# Redesigning a minibinder against a type IV restriction endonuclease Mrr domain-containing protein

Target sequence: MTNQYKYGRKKEELVTRKLRGKGAKVKLSSGSRGAADLIAEFPSGKKWHVQVKATRKGRPASPSSKDTGRLKSSASKNRATPVIAKVSRNKVSYSSVRNKRRLNP

Starting binder: NLNKKLNKKEVLKLAEKVLKEFKKIDPDNYEKVFKWILSTIEGGEKLGEITITLKEALTTFENIMKAFSKKNYLKIRKLLKKLA

This is the structural model for those sequences.
Amino acid sequence: MTNQYKYGRKKEELVTRKLRGKGAKVKLSSGSRGAADLIAEFPSGKKWHVQVKATRKGRPASPSSKDTGRLKSSASKNRATPVIAKVSRNKVSYSSVRNKRRLNP
Amino acid sequence: NLNKKLNKKEVLKLAEKVLKEFKKIDPDNYEKVFKWILSTIEGGEKLGEITITLKEALTTFENIMKAFSKKNYLKIRKLLKKLA
Repeated sequence: MTNQYKYGRKKEELVTRKLRGKGAKVKLSSGSRGAADLIAEFPSGKKWHVQVKATRKGRPASPSSKDTGRLKSSASKNRATPVIAKVSRNKVSYSSVRNKRRLNP
Repeated sequence: NLNKKLNKKEVLKLAEKVLKEFKKIDPDNYEKVFKWILSTIEGGEKLGEITITLKEALTTFENIMKAFSKKNYLKIRKLLKKLA
């Protein structure tokens, strides 16, 4: 892969596009490391603080507690759900950091 | 052409057409839907950096309208088919 930096941004844009397609208001978080990449608010009133992870072939996609600590803190301060969005090709799956259950937007 | 990419002005013009028709379907929820659609188009610092196709715009508007106006699901779907 000749440009991993650009692929990382493309994956955040993909997740943004898919969440907006579900009716969410999506805001990209600039510059935050270990916190949310995206903040999504849904018409139902629910709010997600989302960290985007690209899933690599042959590697477990489970985040560590260190990787998710800032995400949990940010979500709690804003009464949001801390969510991991796992991207594989053009598919995205969502899970709650707190209970690791699959979520649907 | 459903794959046509739209700039912000074109998205706003499309939203205006969709909202005019939605007001006829569910006037009671019109203001909520109007504000949500505008916030989606104008929200976020980087919204203008993300291209959107005609198909994606219509899908987004449909899902927003259905979320606020669940009893009008079939009328909303018919509206979007007419504009596609």

All structures and binding outcomes here are computed predictions, not laboratory measurements.

## Val40 and His46

The first mutant has valine in place of Thr40 and histidine in place of Lys46, both in the binder's second helix. Thr40 grazes the target's Ala24 and Lys25, and Lys46 its Leu28. With these replacements, predicted affinity rises, and the mutant becomes the working design.

Val40 packs against target Lys25, while His46 stays peripheral and some packing elsewhere is lost. Exchanging a hydroxyl for a methyl may suit the lysine's hydrocarbon stem, though neither replacement is tested alone.

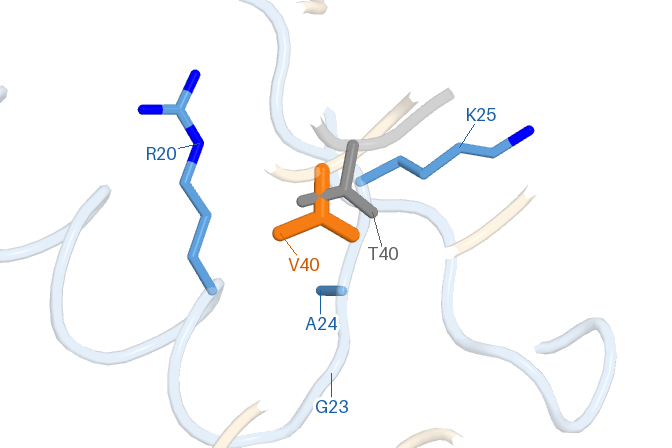
Valine in place of Thr40 near target Ala24 and Lys25, with the old side chain gray, the new one orange and the target blue. In every panel, a dashed line is a polar contact in that particular model; the text follows the consensus of the predictions, so the two can differ.

## Ser56 and Met68

In the third helix, the binder is altered by serine in place of Glu56, which brushes target Arg17, and methionine in place of Phe68, which rests on target Pro43. Its predicted grip loosens greatly.

No reliable binding pose emerges, so contacts cannot show which replacement is responsible.

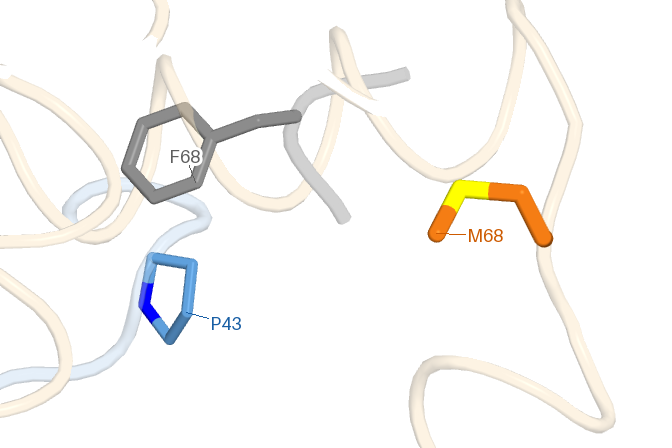
Methionine in place of Phe68, overlaid on the earlier pose beside target Pro43.

## Asp39 and Met47

Next come aspartate in place of Ser39, a second-helix residue touching target Lys25, and methionine in place of Leu47, a loop residue against target Glu13 and Leu28. According to the prediction, this binder holds the target better, and both replacements are carried forward.

Asp39 keeps the packing and adds a salt bridge to Lys25, whereas Met47 makes no lasting contact. Charge pairing is the likelier source of the gain.

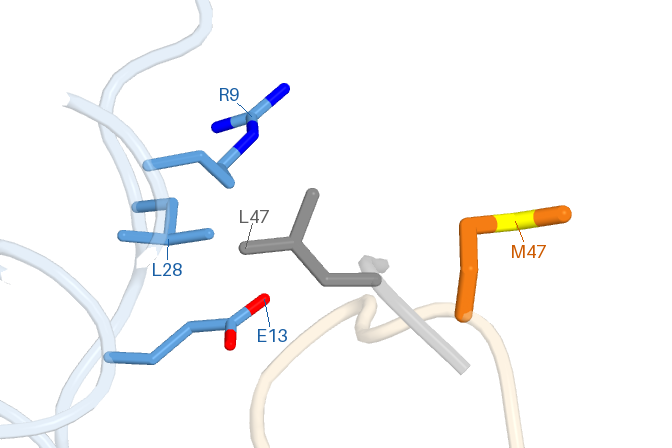
Methionine in place of Leu47, with target Arg9, Glu13 and Leu28.

## Tyr56 and Met68

This mutant tests tyrosine in place of Glu56, still only skimming target Arg17, and methionine in place of Phe68, on target Pro43. It is predicted to bind more tightly and becomes the working design.

Tyr56 packs against target Arg17 and Gly21 and hydrogen-bonds to their backbones. Met68 keeps the proline contact, and binder Thr60 settles onto Gly21, although Val40 loses packing. Since Met68 also accompanied Ser56, the contrast points to position 56, where a ring can cover surface that serine cannot reach.

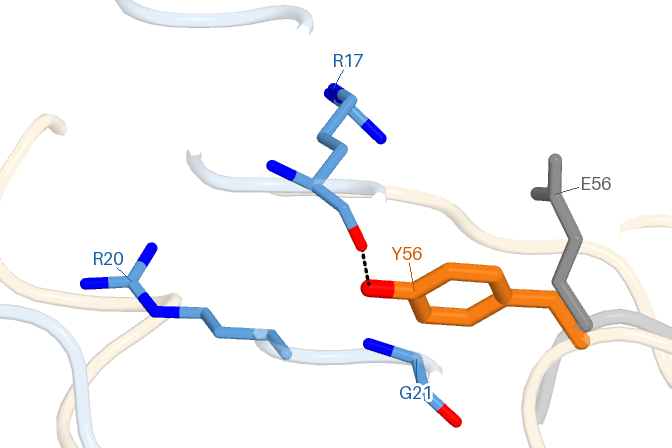
Tyrosine in place of Glu56, with target Arg17, Arg20 and Gly21.

## Glu52 and Leu67

Glutamate in place of Ile52 changes a loop residue grazing target Arg17, and leucine in place of Ala67 enlarges a third-helix contact with target Pro43. The modelled interaction loses much of its strength.

The binder has no dependable pose. Leucine may crowd the proline, or losing isoleucine may unsettle the loop.

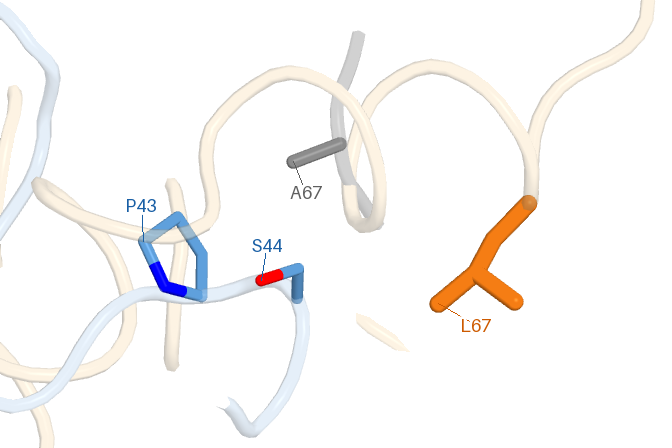
Leucine in place of Ala67, overlaid on the earlier pose near target Pro43 and Ser44.

## Ala44 and Ile60

Here the binder receives alanine in place of Gly44, a second-helix residue just reaching target Arg20, and isoleucine in place of Thr60, which lies on target Gly21. Predicted affinity holds, and the working design stays.

Both new side chains pack on Arg20, which also forms a salt bridge with binder Glu49, but Tyr56 loses its hydrogen bond to Gly21. The gains and losses may cancel.

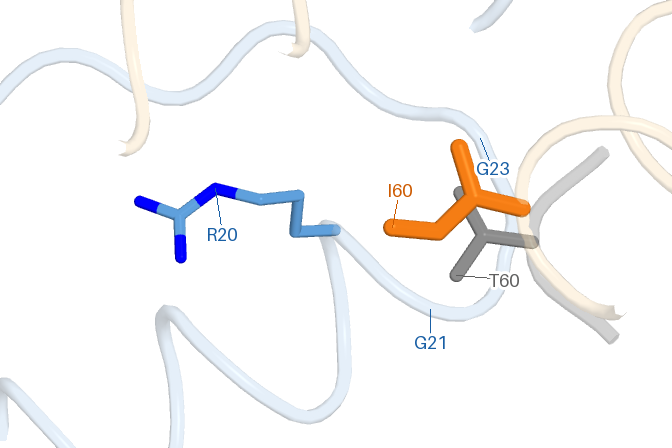
Isoleucine in place of Thr60, with target Arg20, Gly21 and Gly23.

## Val43 and Tyr63

The binder now takes valine in place of Gly43, whose backbone hydrogen-bonds to target Arg20, and tyrosine in place of Asn63, which touches target Lys22 and hydrogen-bonds to the backbone of target Gly21. Its predicted grip loosens.

Val43 preserves the backbone bond. Tyr63 bonds to Lys22 but gives up Gly21, suggesting that asparagine's short amide fits better, though valine may share the blame.

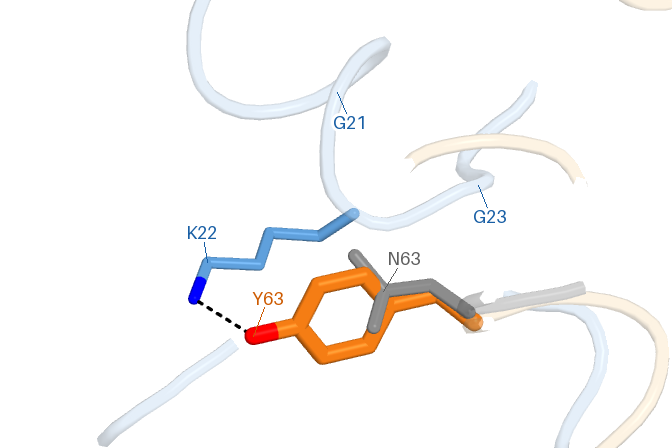
Tyrosine in place of Asn63, with target Gly21, Lys22 and Gly23.

## His36 and Tyr68

This mutant carries histidine in place of Trp36 and tyrosine in place of Met68, a neighbour of target Pro43. From the second helix, Trp36 spans target Lys25, Glu41, Phe42 and Pro43 and hydrogen-bonds to the backbone of target Gly23. The prediction makes this binder far worse at holding the target.

His36 retains the hydrogen bond but loses Glu41 and Phe42, while Tyr68 still meets Pro43. Despite added packing elsewhere, tryptophan's broad ring is probably missed.

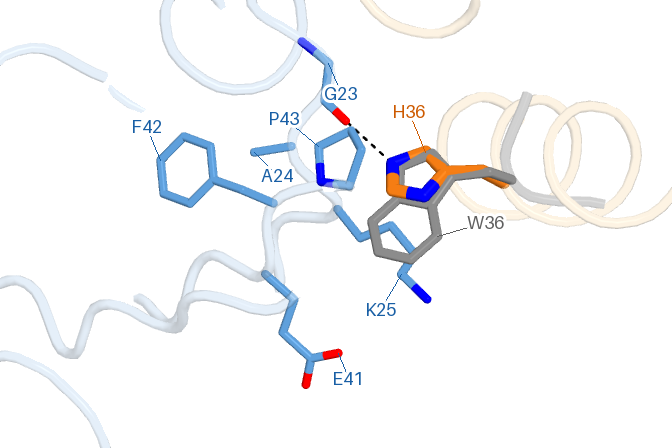
Histidine in place of Trp36, with target Gly23, Lys25, Glu41, Phe42 and Pro43.

## Met49 and Ile60

Under evaluation are methionine in place of Glu49, a loop residue without steady target contact, and isoleucine in place of Thr60, on target Gly21. Predicted binding is about as tight as the working design's, which is retained.

Met49 remains unengaged and Ile60 packs on Gly21. Binder Val40 regains target Lys25, but Tyr56 again loses its Gly21 hydrogen bond, so isoleucine seems to offer no net benefit.

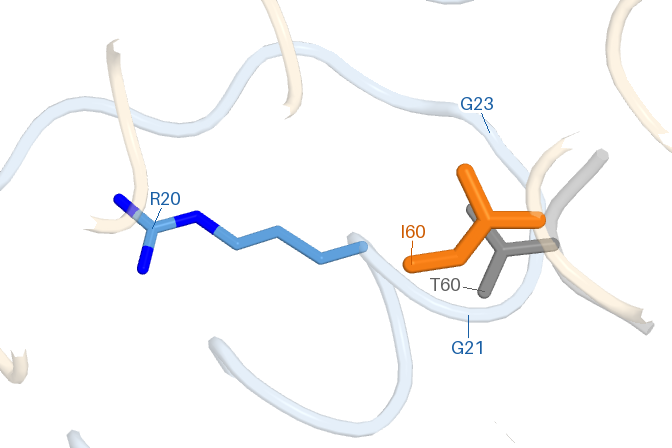
Isoleucine in place of Thr60, near target Arg20, Gly21 and Gly23.

## Val59 and Leu64

The third helix receives valine in place of Thr59, which grazes target Gly21, and leucine in place of Ile64, which packs on target Gly23 and Pro43. The computed interaction weakens sharply.

No convincing pose is found. Leucine matches isoleucine in size but branches differently, which could matter against a glycine, where the binder meets the backbone directly.

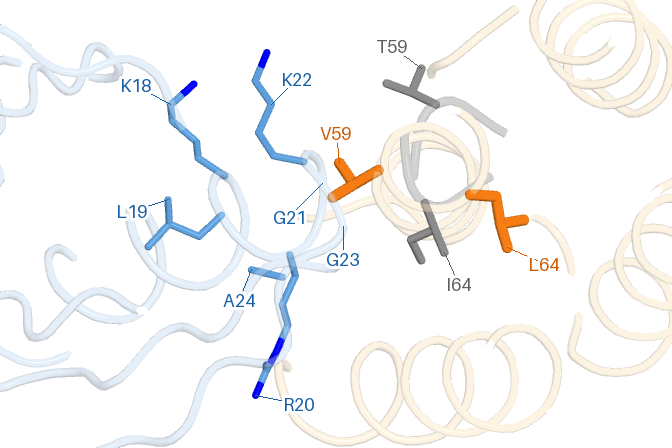
Leucine in place of Ile64 and valine in place of Thr59, overlaid on the earlier pose along target Lys18 to Ala24.

## Thr40 and Glu56

Threonine in place of Val40 and glutamate in place of Tyr56 restore starting residues. Val40 lightly touches target Arg20 and Gly23 through Lys25, while Tyr56 packs and bonds at target Arg17 and Gly21. Predicted affinity falls steeply.

Thr40 remains a glancing contact, but Glu56 holds nothing steadily, and binder Thr60 leaves Gly21. Losing the ring is the likelier cause, as the nearby arginine offers glutamate no lasting salt bridge.

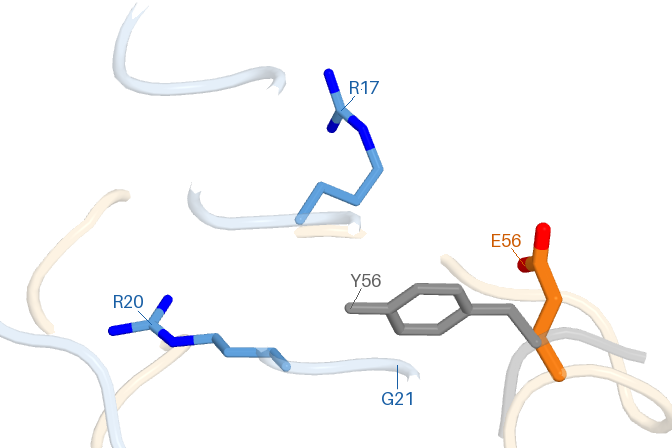
Glutamate in place of Tyr56, with target Arg17, Arg20 and Gly21.

## Asn51 and Arg56

The binder is given asparagine in place of Thr51, a loop residue with no stable target contact, and arginine in place of Tyr56, the ring on target Arg17 and Gly21. Its modelled grip becomes much looser.

The pose is unresolved. Arginine plausibly both forfeits the ring's packing and brings positive charge near the target's own arginines.

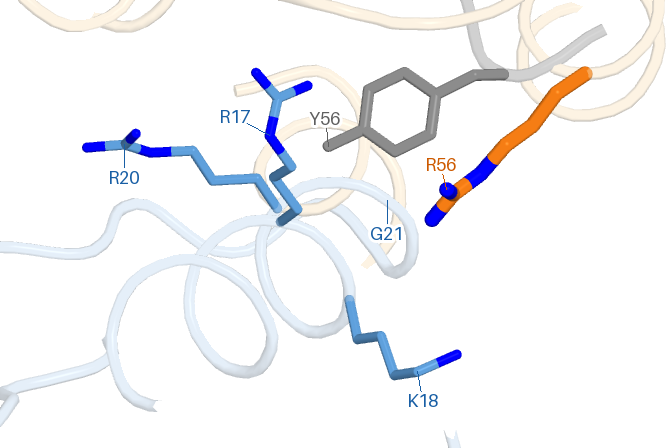
Arginine in place of Tyr56, overlaid on the earlier pose near target Arg17, Lys18, Arg20 and Gly21.

## Tyr60 and Leu64

Tyrosine in place of Thr60, on target Gly21, is paired with leucine in place of Ile64, on target Gly23 and Pro43. According to the prediction, the mutant holds the target far less well.

It finds no trustworthy pose. Leu64 has now appeared in two such mutants, which casts suspicion on it, although a bulky Tyr60 could also interfere.

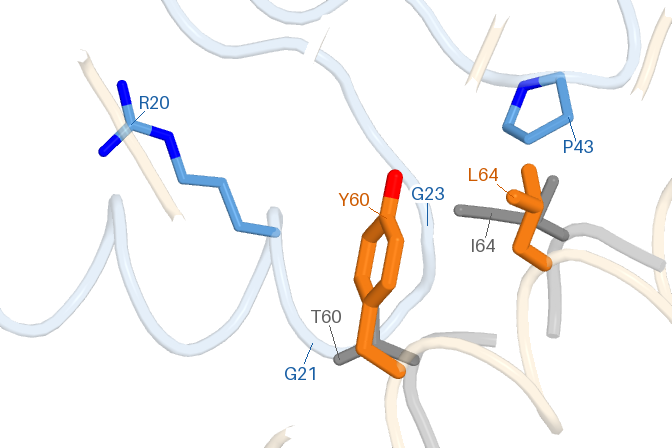
Tyrosine in place of Thr60 and leucine in place of Ile64, with target Arg20, Gly21, Gly23 and Pro43.

## Met40 and Phe47

The next mutant has methionine in place of Val40, which skims target Arg20 and Gly23 through Lys25, and phenylalanine in place of Met47, which has no steady partner. It is predicted to bind about as tightly as the working design and is not adopted.

Met40 packs on target Arg20, Gly23 and Ala24, while Phe47 only brushes Arg20. The contacts do not explain why this extra packing brings no gain.

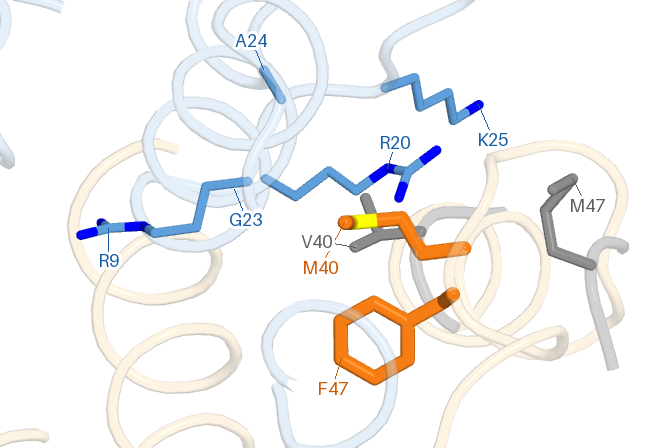
Methionine in place of Val40 and phenylalanine in place of Met47, with target Arg20, Gly23, Ala24 and Lys25.

## Tyr36 and Asn68

Tyrosine in place of Trp36 and asparagine in place of Met68 change residues that both touch target Pro43, with Trp36 also reaching target Gly23, Lys25, Glu41 and Phe42. The predicted interaction is far weaker.

No clear pose remains. A smaller ring and a polar amide probably cover the proline and its surroundings poorly, though their effects cannot be separated.

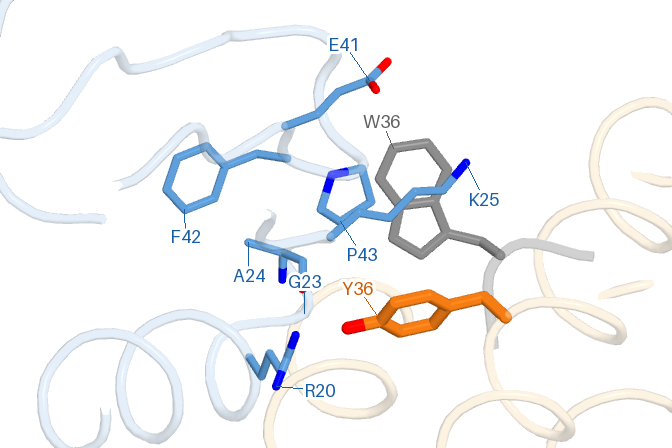
Tyrosine in place of Trp36, overlaid on the earlier pose near target Gly23, Lys25, Glu41, Phe42 and Pro43.

## Leu44 and Leu67

This mutant puts leucine in place of Gly44, at the fringe of target Arg20, and leucine in place of Ala67, against target Pro43. Predicted affinity drops greatly.

The binder shifts. Leu44 packs on target Gly21, Leu67 only grazes target Glu41 through Pro43, and despite some new contacts, the salt bridge from binder Asp39 to target Lys25 is lost. Added bulk probably displaces the helices, consistent with the earlier Leu67 mutant.

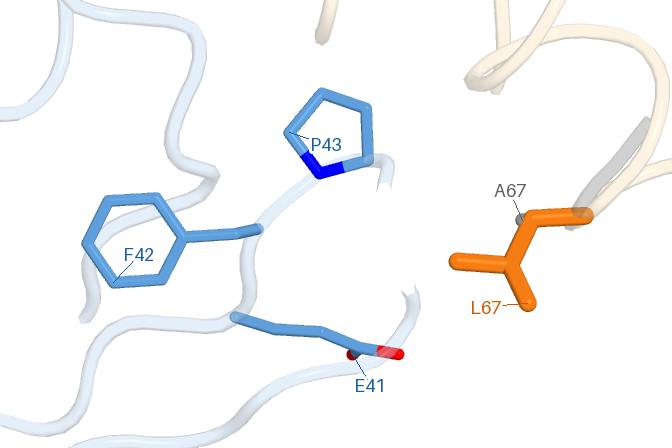
Leucine in place of Ala67 near target Glu41, Phe42 and Pro43, with the old binder overlaid on the new pose.

## Leu40 and Trp64

The binder is altered by leucine in place of Val40, lightly touching target Arg20 and Gly23 through Lys25, and tryptophan in place of Ile64, seated on target Gly23 and Pro43. Its computed grip loosens drastically.

No credible pose results. Position 40 has accepted methionine, so an oversized Trp64 is the stronger suspect.

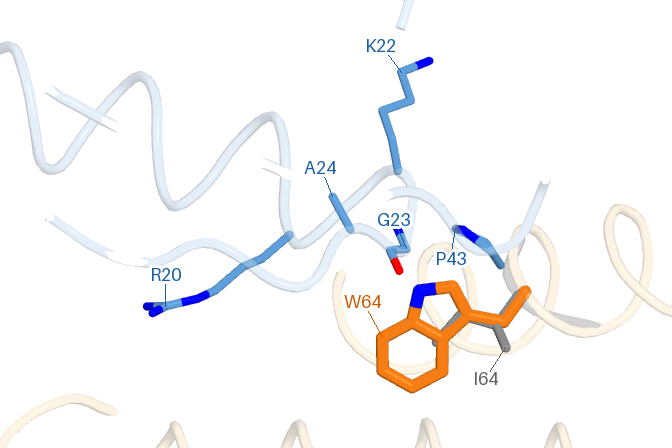
Tryptophan in place of Ile64, overlaid on the earlier pose near target Gly23 and Pro43.

## Phe56 and Met60

Phenylalanine in place of Tyr56 removes the hydroxyl from the ring bonded to target Arg17 and Gly21, and methionine in place of Thr60 lengthens another Gly21 contact. The prediction finds this binder no better or worse, so the working design stands.

Phe56 keeps the packing without the hydrogen bonds, and Met60 reaches target Arg20 as well as Gly21. The ring may matter more than its hydroxyl, unless added packing by Met60 and others compensates.

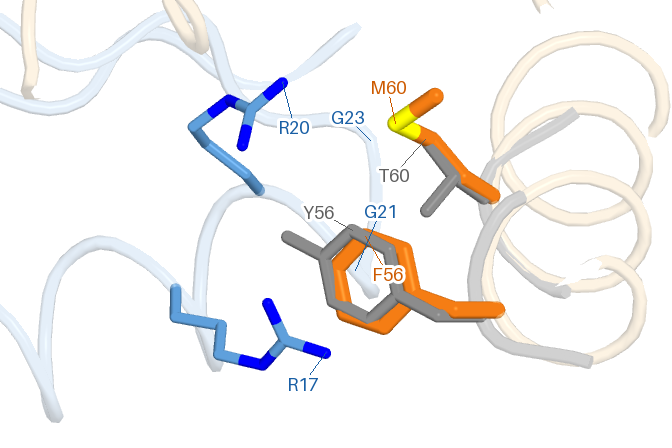
Phenylalanine in place of Tyr56 and methionine in place of Thr60, with target Arg17, Arg20, Gly21 and Gly23.

## The resulting design and what the target asks for

The best design comes from the fourth mutant and carries Asp39, Val40, His46, Met47, Tyr56 and Met68. It is predicted to bind far better than the starting binder, through a confidently modelled interface.

Final binder: NLNKKLNKKEVLKLAEKVLKEFKKIDPDNYEKVFKWILDVIEGGEHMGEITITLKYALTTFENIMKAMSKKNYLKIRKLLKKLA

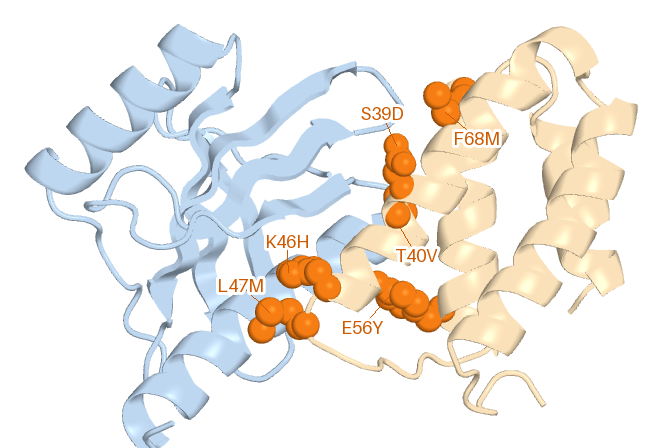
The final complex, with the target pale blue, the binder pale orange and the replaced side chains as orange spheres.

The predictions favor a binder that covers the target from Arg17 to Lys25 and from Glu41 to Pro43. Binder Trp36 supplies a broad ring and a hydrogen bond to the backbone of target Gly23. An aromatic residue at binder position 56 covers target Arg17 and Gly21, binder Asp39 pairs with target Lys25, and binder Asn63 bonds to the Gly21 backbone. Around target Pro43, the favored fit is nonpolar, with Ile64, a small Ala67 and Met68.

Binder positions 40, 47 and 60 accept some hydrophobic alternatives without further predicted gain. Because replacements come in pairs, the cautions are inferences: avoid smaller rings at 36, small or charged residues in place of the ring at 56, reshaping Ile64, and added bulk at 63 or 67.